The target was the CRP-like protein Clp from Xanthomonadaceae.

Target sequence: MRNADNVNTSHTGGSKDSGSQPVDHRHQGNRILEAKQSGVIPDELLAQLAARGQTRAYAKNEQLIAEGEVSDTLFVLVAGQCKVFTQDERGRELVYNVLKPGELFGELLLDGGVRSASVRATTQVECILIDQALARSMIQSFPAFAELLIFKLIERVRHSTQLIRGLALTDVFARTVALLEREAVVEEGTRVIPAALTQQEIANRVGATREMINHVVGNLVADGFLVRDGRRRFSITRPLPRLG

Starting nanobody, numbered sequentially along the chain: EVQLVESGGGVVQPGGSLRLSCAASGFAFRFFAMYWYRQAAGIERELIASISNDGDTDYVDSVKGRFTISRDNSENTMYLQMNSLRAEDTGLYYCAKAKLPLAPPGGVLPSSIGVWGQGTLVTVSS

Computed backbone of the complex, before any changes:
């Protein structure tokens, strides 16, 4: 997995064993799997797309996708190089990915950056434009193309799931810290969490899973903010942190 | 306050090695993906390596096989081991922290960066 943002990264992982003309299904299969994992379309599919699709050239510095643009057109980069970037309010560009030949990109790729990012040619480039009709035709005629799309969608779902978990952890962490600080009682100069406030009880009151609470409490213990006092209670050793 | 402090930069000959460190404080380091960016003169900052909270890594092609990113959650520190250095590797190296926890490696959007370090200079020259 080379880019978590699903902006088709440029790694054409040809088989290391390629140096022979005899057909070897293992080498073909490995190339397809490597291309699917890296987001690079196998040469065989690229040739079919080139024969069926509309090729369009872009000059160096020409913009292919503008941040905020609505589009359902997919692109396959055939030649040249593109950068994926955004601009701050001062107009400064932050480049977070470079697209290379063989990569599929565009609105279909779930990557928060595509909707908040632009794509510009850094050299003269050629792309194959894939509209809905061509995509449907390729799916019907070439199962390997459908598999590539499925793998990209699976990666997008996994990436989105991780982002959702991150947002949930942020909220749960803040609410857990607030609860612990509120419920702590001072016993002999030490702030102690009541034994009745178990991890399950914290989960219930915060509205989170026990697993998530285990992660939060585990972090606080690992970093020394909570220390077990030899009973089943925790003591707060210093003001509890923000997640970040 | 969230802080990222890079160290380990310096001058080295082509083919040499350096190890960069990024000391993190003020946040729950173990939950966040961390990144190394490089900025050469006249060029925008470029993501070169990333490491997720779980230790999964990603690299740009130009450094793959030569650079290794790693993390030590017990020391709240991320590292970049740079081997077989080339003149093209000269630049400021920045440590960066993901804005949201549990971010996957690679493909980092600018809006996904929460905090930057001040950078450490690496110069590769004979």
């Amino acid at each position: 997995m080379r880019n978590a943002d699903n902006v088709n990264t440029s790694h054409t992982g040809g088989s290391k064993d390629s140096g022979s003309q005899p057909v070897d299904h293992r080498h073909q299969g490995n190339r397809i799997l490597e291309a699917k994992q890296s987001g690079v379309i196998p040469d065989e599919l690229l040739a079919q797309l080139a024969a069926r699709g509309q090729t369009r050239a872009y000059a160096k510095n020409e913009q292919l996708i503008a941040e905020g643009e609505v589009s359902d057109t997919l692109f396959v980069l055939v030649a040249g190089q593109c950068k994926v970037f955004t601009q701050d309010e001062r107009g400064r560009e932050l480049v977070y990915n470079v697209l290379k030949p063989g990569e599929l990109f565009g609105e279909l790729l779930l990557d928060g950056g595509v909707r908040s990012a632009s794509v510009r040619a850094t050299t003269q480039v050629e792309c194959i434009l894939i509209d809905q009709a061509l995509a449907r035709s390729m799916i019907q005629s070439f199962p390997a193309f459908a598999e590539l799309l499925i793998f990209k969608l699976i990666e997008r779902v996994r990436h989105s799931t991780q982002l959702i978990r991150g947002l949930a952890l942020t909220d749960v962490f803040a609410r857990t810290v607030a609860l612990l600080e509120r419920e702590a009682v001072v016993e002999e100069g030490t702030r102690v969490i009541p034994a009745a406030l178990t991890q399950q009880e914290i989960a219930n009151r915060v509205g989170a899973t026990r697993e998530m609470i285990n992660h939060v409490v585990g972090n606080l213990v690992a970093d020394g903010f909570l220390v077990r006092d030899g009973r089943r209670r925790f003591s707060i050793t210093r003001p509890l942190p923000r997640l970040g | 306050e969230v802080q990222l402090v890079e160290s380990g930069g310096g001058v080295v000959q082509p083919g040499g090695s350096l190890r960069l460190s990024c000391a993190a404080s003020g946040f729950a380091f173990r939950f966040f993906a961390m990144y190394w960016y490089r900025q050469a003169a006249g060029i925008e900052r470029e993501l070169i390596a990333s490491i997720s909270n779980d230790g999964d890594t990603d690299y740009v092609d130009s450094v793959k096989g030569r650079f290794t990113i790693s993390r030590d959650n017990s020391e709240n520190t991320m590292y970049l081991q740079m081997n077989s250095l080339r003149a093209e590797d000269t630049g400021l190296y920045y440590c960066a922290k993901a804005k949201l926890p549990l971010a996957p490696p690679g493909g980092v959007l600018p809006s996904s960066i929460g905090v930057w370090g001040q950078g450490t200079l690496v110069t590769v020259s004979s």

Every structure and binding outcome here was computed, and none was measured.

The first mutant was K97V, in the binder's CDR3, where Lys97 rested against Gly244 of the target. It came out behind in the prediction, so the starting design remained the parent. The mutant could not be placed on the target with confidence. Valine may have been too short to reach Gly244, or less able to support the base of the loop.

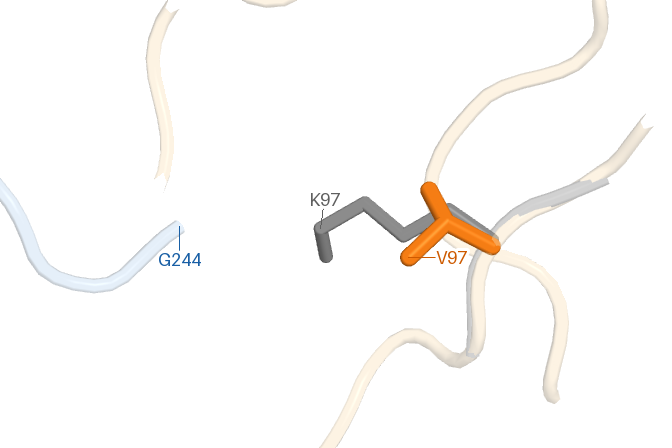
K97V laid onto the parent's pose near target Gly244, with the old side chain gray, the new one orange and the target blue. These views use one predicted model apiece and draw its polar contacts as dashes; the description keeps to bonds found in a majority of the models.

F31L changed a CDR1 phenylalanine that lay against target Leu169, His215, Asn219 and Leu243. This mutant was predicted to bind far better and became the parent. Leu31 kept the contacts with Asn219 and Leu243, and met Phe173 in place of the other two. The pose also shifted, bringing binder Phe27 to target Gly244 and binder Arg30 to target Ala222, while binder Leu102 left Arg165 and Gly166 for His215. A smaller side chain that was still hydrophobic probably let the whole binder settle more snugly against the target's helices.

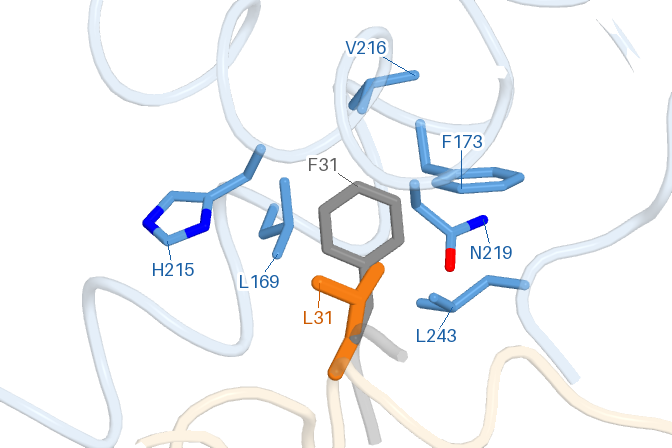
F31L among target Leu169, Phe173, His215, Asn219 and Leu243.

P110L replaced a CDR3 proline that touched target Tyr96. It was predicted to be tolerated, with no clear gain, and was not kept. In a shifted pose, Leu110 lay against the neighboring target residue Val95, so one nonpolar contact may simply have been traded for another of similar value.

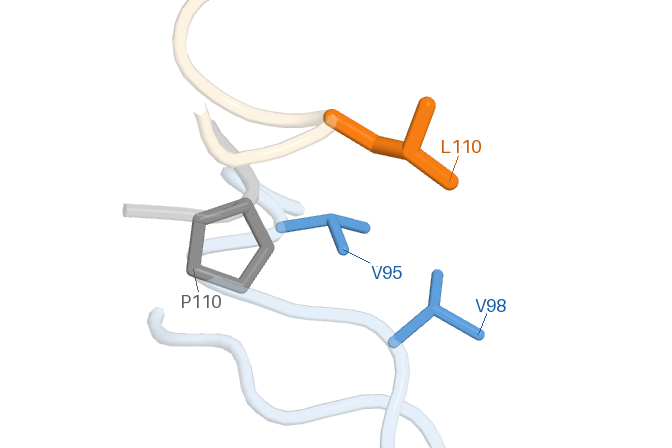
P110L near target Val95 and Val98, with the parent laid onto the new pose.

In L31Q, glutamine replaced the binder leucine that contacted target Phe173, Asn219 and Leu243. The predicted effect was strongly negative, and Leu31 stayed. No reliable pose emerged. Glutamine is close to leucine in size, but its amide is costly to bury without hydrogen-bond partners. Together, the three residues seen here suggested that the site needed both moderate size and nonpolar character.

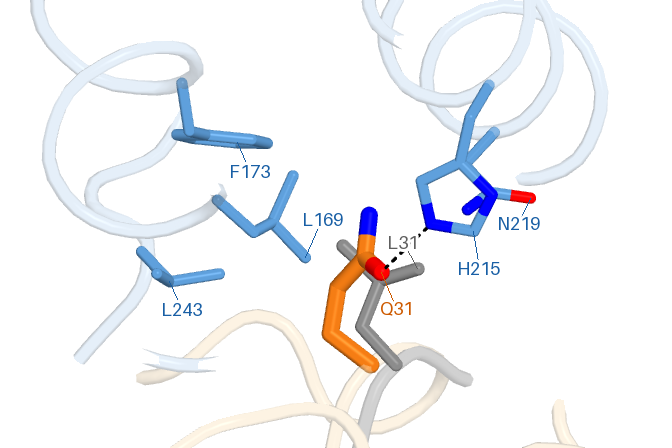
L31Q with target Leu169, Phe173, His215, Asn219 and Leu243.

Next came L100E, at a CDR3 leucine that leaned on target Leu167. The mutant was a far poorer predicted binder and was dropped. Its placement was too uncertain to read contacts from, but a carboxylate facing leucine would have to shed water with no opposite charge to compensate, which likely explained the loss.

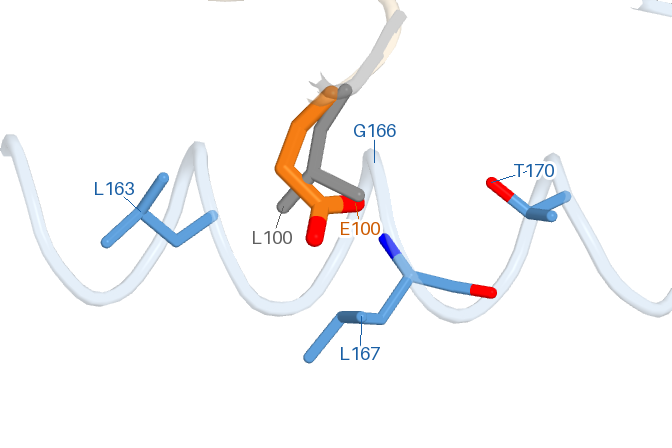
L100E laid onto the parent's pose beside target Leu163, Gly166, Leu167 and Thr170.

P104H altered the CDR3 proline that sat against target His159 and Gln162. It came out far behind the parent in the prediction, with no convincing bound arrangement. Proline offers a compact packing surface and also restricts the backbone, and the larger, more polar histidine may have failed in either role.

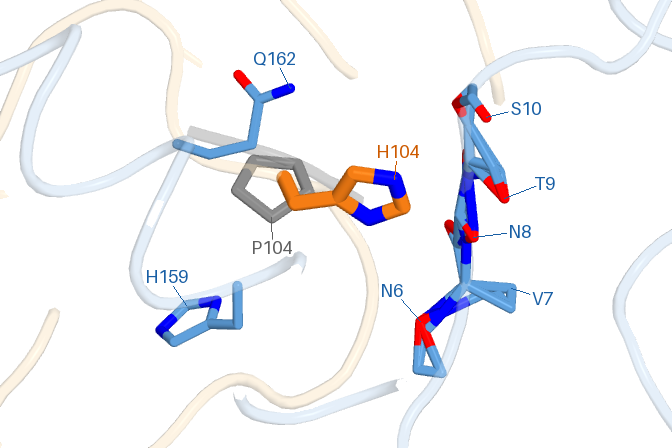
P104H laid onto the parent's pose near target His159, Gln162 and the stretch from Asn6 to Ser10.

G106V added a side chain at a CDR3 glycine that had no consistent contact with the target. The mutation was predicted to be severely damaging and was discarded. The complex could not be modelled confidently, and no lost contact of Gly106 accounted for that. Glycine may have allowed a turn that valine could not adopt, or there may have been no room for a branched side chain.

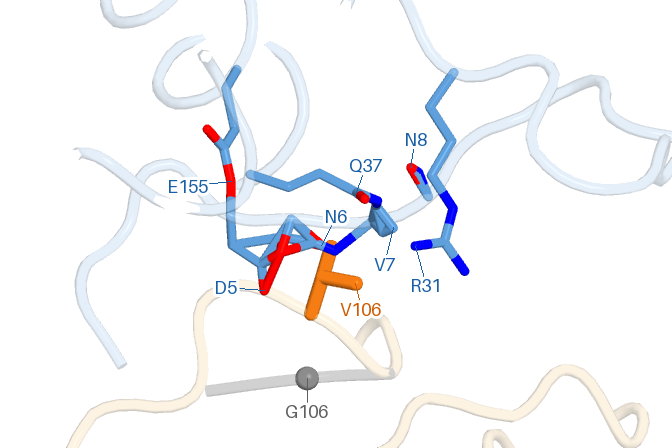
G106V laid onto the parent's pose, with target Asp5 to Asn8, Arg31, Gln37 and Glu155.

L102F enlarged the binder leucine that touched target Leu169 and His215. This mutant was predicted to bind far worse, leaving the parent unchanged. It had no dependable pose. Since both residues are hydrophobic, the likely problem was the bulk and flat shape of the ring, echoing the preference for leucine over phenylalanine at binder position 31.

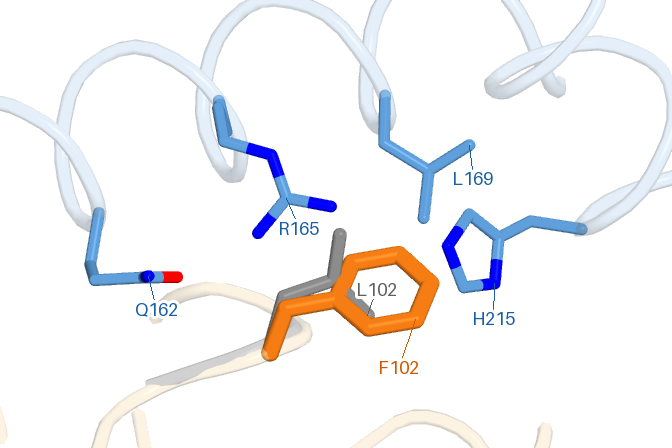
L102F laid onto the parent's pose among target Gln162, Arg165, Leu169 and His215.

P101D+L102V changed two adjacent CDR3 residues. Pro101 had covered target Gly166, Leu169 and Leu243, while Leu102 met Leu169 and His215. The pair had a large negative predicted effect and was not carried forward. No trustworthy pose was found. Aspartate may have put a charge in a nonpolar patch and loosened the loop, and valine may have lacked reach, but neither was tried alone, so the blame could not be divided.

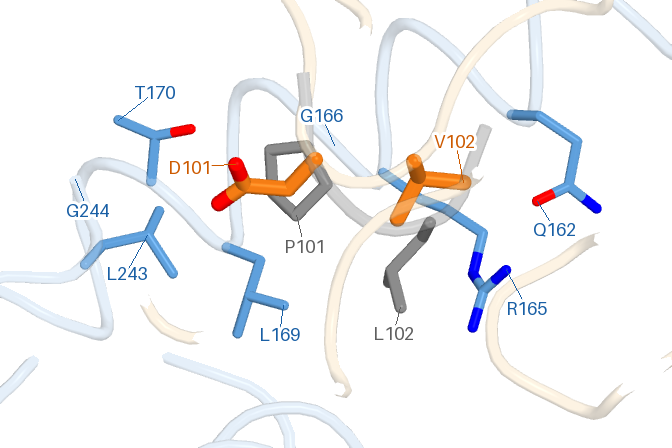
P101D+L102V laid onto the parent's pose near target Arg165, Gly166, Leu169 and Leu243.

L109N replaced a CDR3 leucine that only grazed target Tyr96 and His159. It came out about level in the prediction, and the parent kept its leucine. The binder shifted, and Asn109 formed a hydrogen bond with target Ser116. That polar contact may have roughly offset the little packing that leucine had supplied.

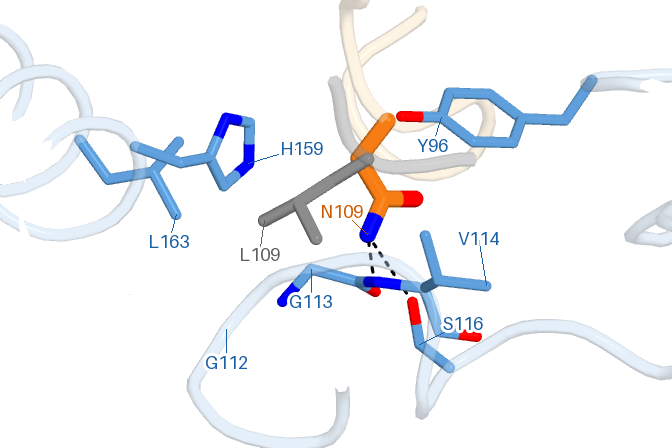
L109N with target Tyr96, Ser116, His159 and Leu163.

L109P put proline in place of the same leucine, with its light contacts to target Tyr96 and His159. The result was a much poorer predicted binder, which was set aside. Its position on the target was unresolved. Because asparagine had been tolerated, losing leucine's side chain was an unlikely explanation. More probably, proline's ring and missing amide hydrogen did not suit the backbone here.

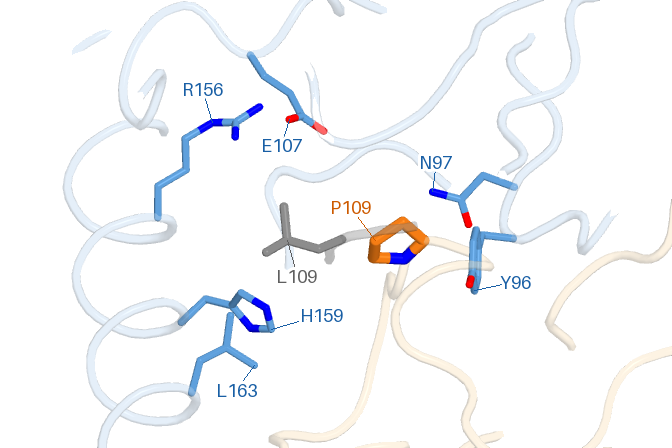
L109P laid onto the parent's pose near target Tyr96, Asn97, His159 and Leu163.

D54S+P110L combined a mutation at Asp54 in CDR2, which had no persistent target contact, with one at binder Pro110, which touched target Tyr96. The double mutant came out ahead in the prediction, and both mutations joined F31L in the parent. The pose moved, placing Leu110 against target Thr86 and Leu94, while Ser54 also lacked a steady partner. P110L alone had been neutral, so the gain seemed to require D54S, by itself or in combination. The contacts did not explain its contribution.

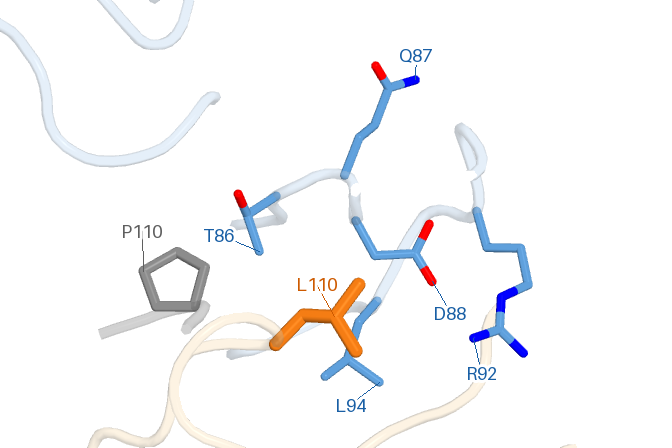
P110L in the double mutant, near target Thr86, Arg92 and Leu94, with the preceding parent laid onto the new pose.

S112D introduced a charge at a CDR3 serine that made no lasting contact with the target. It was predicted to be advantageous and was kept. Asp112 lay against target His159 and formed a hydrogen bond with it. As the pose adjusted, binder Leu109 gained packing against target Asn97 and His159, and binder Leu110 also reached Asn97. A carboxylate is a good hydrogen-bond acceptor for histidine, and this added anchor may have drawn the nearby loop onto the target.

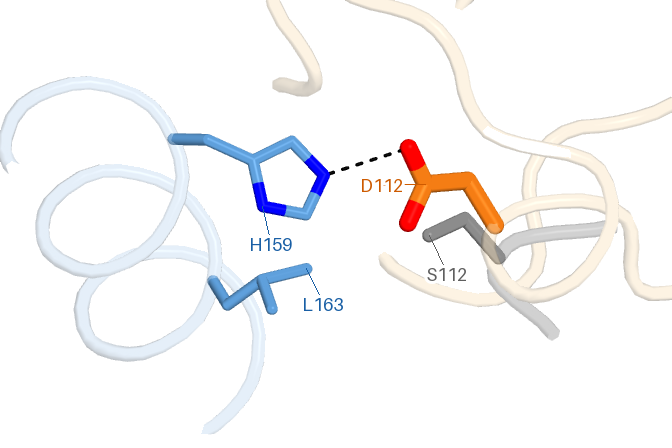
S112D beside target His159 and Leu163, with the preceding parent laid onto the new pose.

K97S+G107N changed two CDR3 residues at the fringe of the interface: Lys97 brushed target Gly244, and Gly107 brushed target His159. The mutant was predicted to bind far worse and was not kept. It gave no credible pose, and such faint contacts hardly explained the loss. Altered loop shape was plausible and would fit the K97V result, although either mutation could have been responsible.

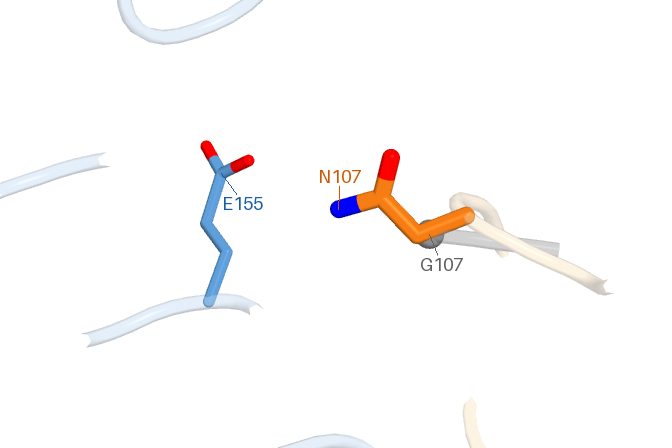
G107N from the double mutant, laid onto the parent's pose near target Glu155.

The best design in the series was F31L+D54S+P110L+S112D, a far better predicted binder than the start, with a confidently modelled interface.

Its sequence: EVQLVESGGGVVQPGGSLRLSCAASGFAFRLFAMYWYRQAAGIERELIASISNSGDTDYVDSVKGRFTISRDNSENTMYLQMNSLRAEDTGLYYCAKAKLPLAPPGGVLLSDIGVWGQGTLVTVSS

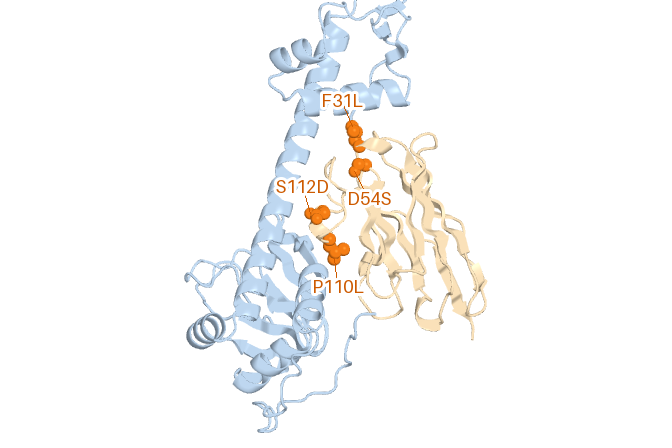
The whole final complex, with the target pale blue, the binder pale orange and the side chains that differ from the start as orange spheres.

Overall, the predictions favored a compact hydrophobic core against Clp's helices and C-terminal end. Binder Leu31 fitted among target Phe173, His215, Asn219 and Leu243, while binder Leu100, Pro101 and Leu102 covered target Leu163, Gly166, Leu167 and Leu169, and binder Pro104 met Gln162. CDR1 also supplied a backbone hydrogen bond from Ala28 to target Leu243 and a salt bridge from Arg30 to target Asp223, though neither position was varied.

Further along CDR3, the predictions favored aspartate at 112 as a partner for target His159. In the best design, binder Leu110 and Ser111 made backbone hydrogen bonds with Tyr96 on a target strand, but leucine at 110 came out ahead only alongside serine at 54. Position 109 accepted leucine or asparagine when tested.

The changes to avoid in the binder, according to the predictions, were polar or charged residues at 31 and 100, aromatic bulk at 31 and 102, and replacement of Lys97. The same went for mutations likely to reshape CDR3, such as removing Pro104 or Gly106 or adding proline at 109, even where the original residue had little contact with the target.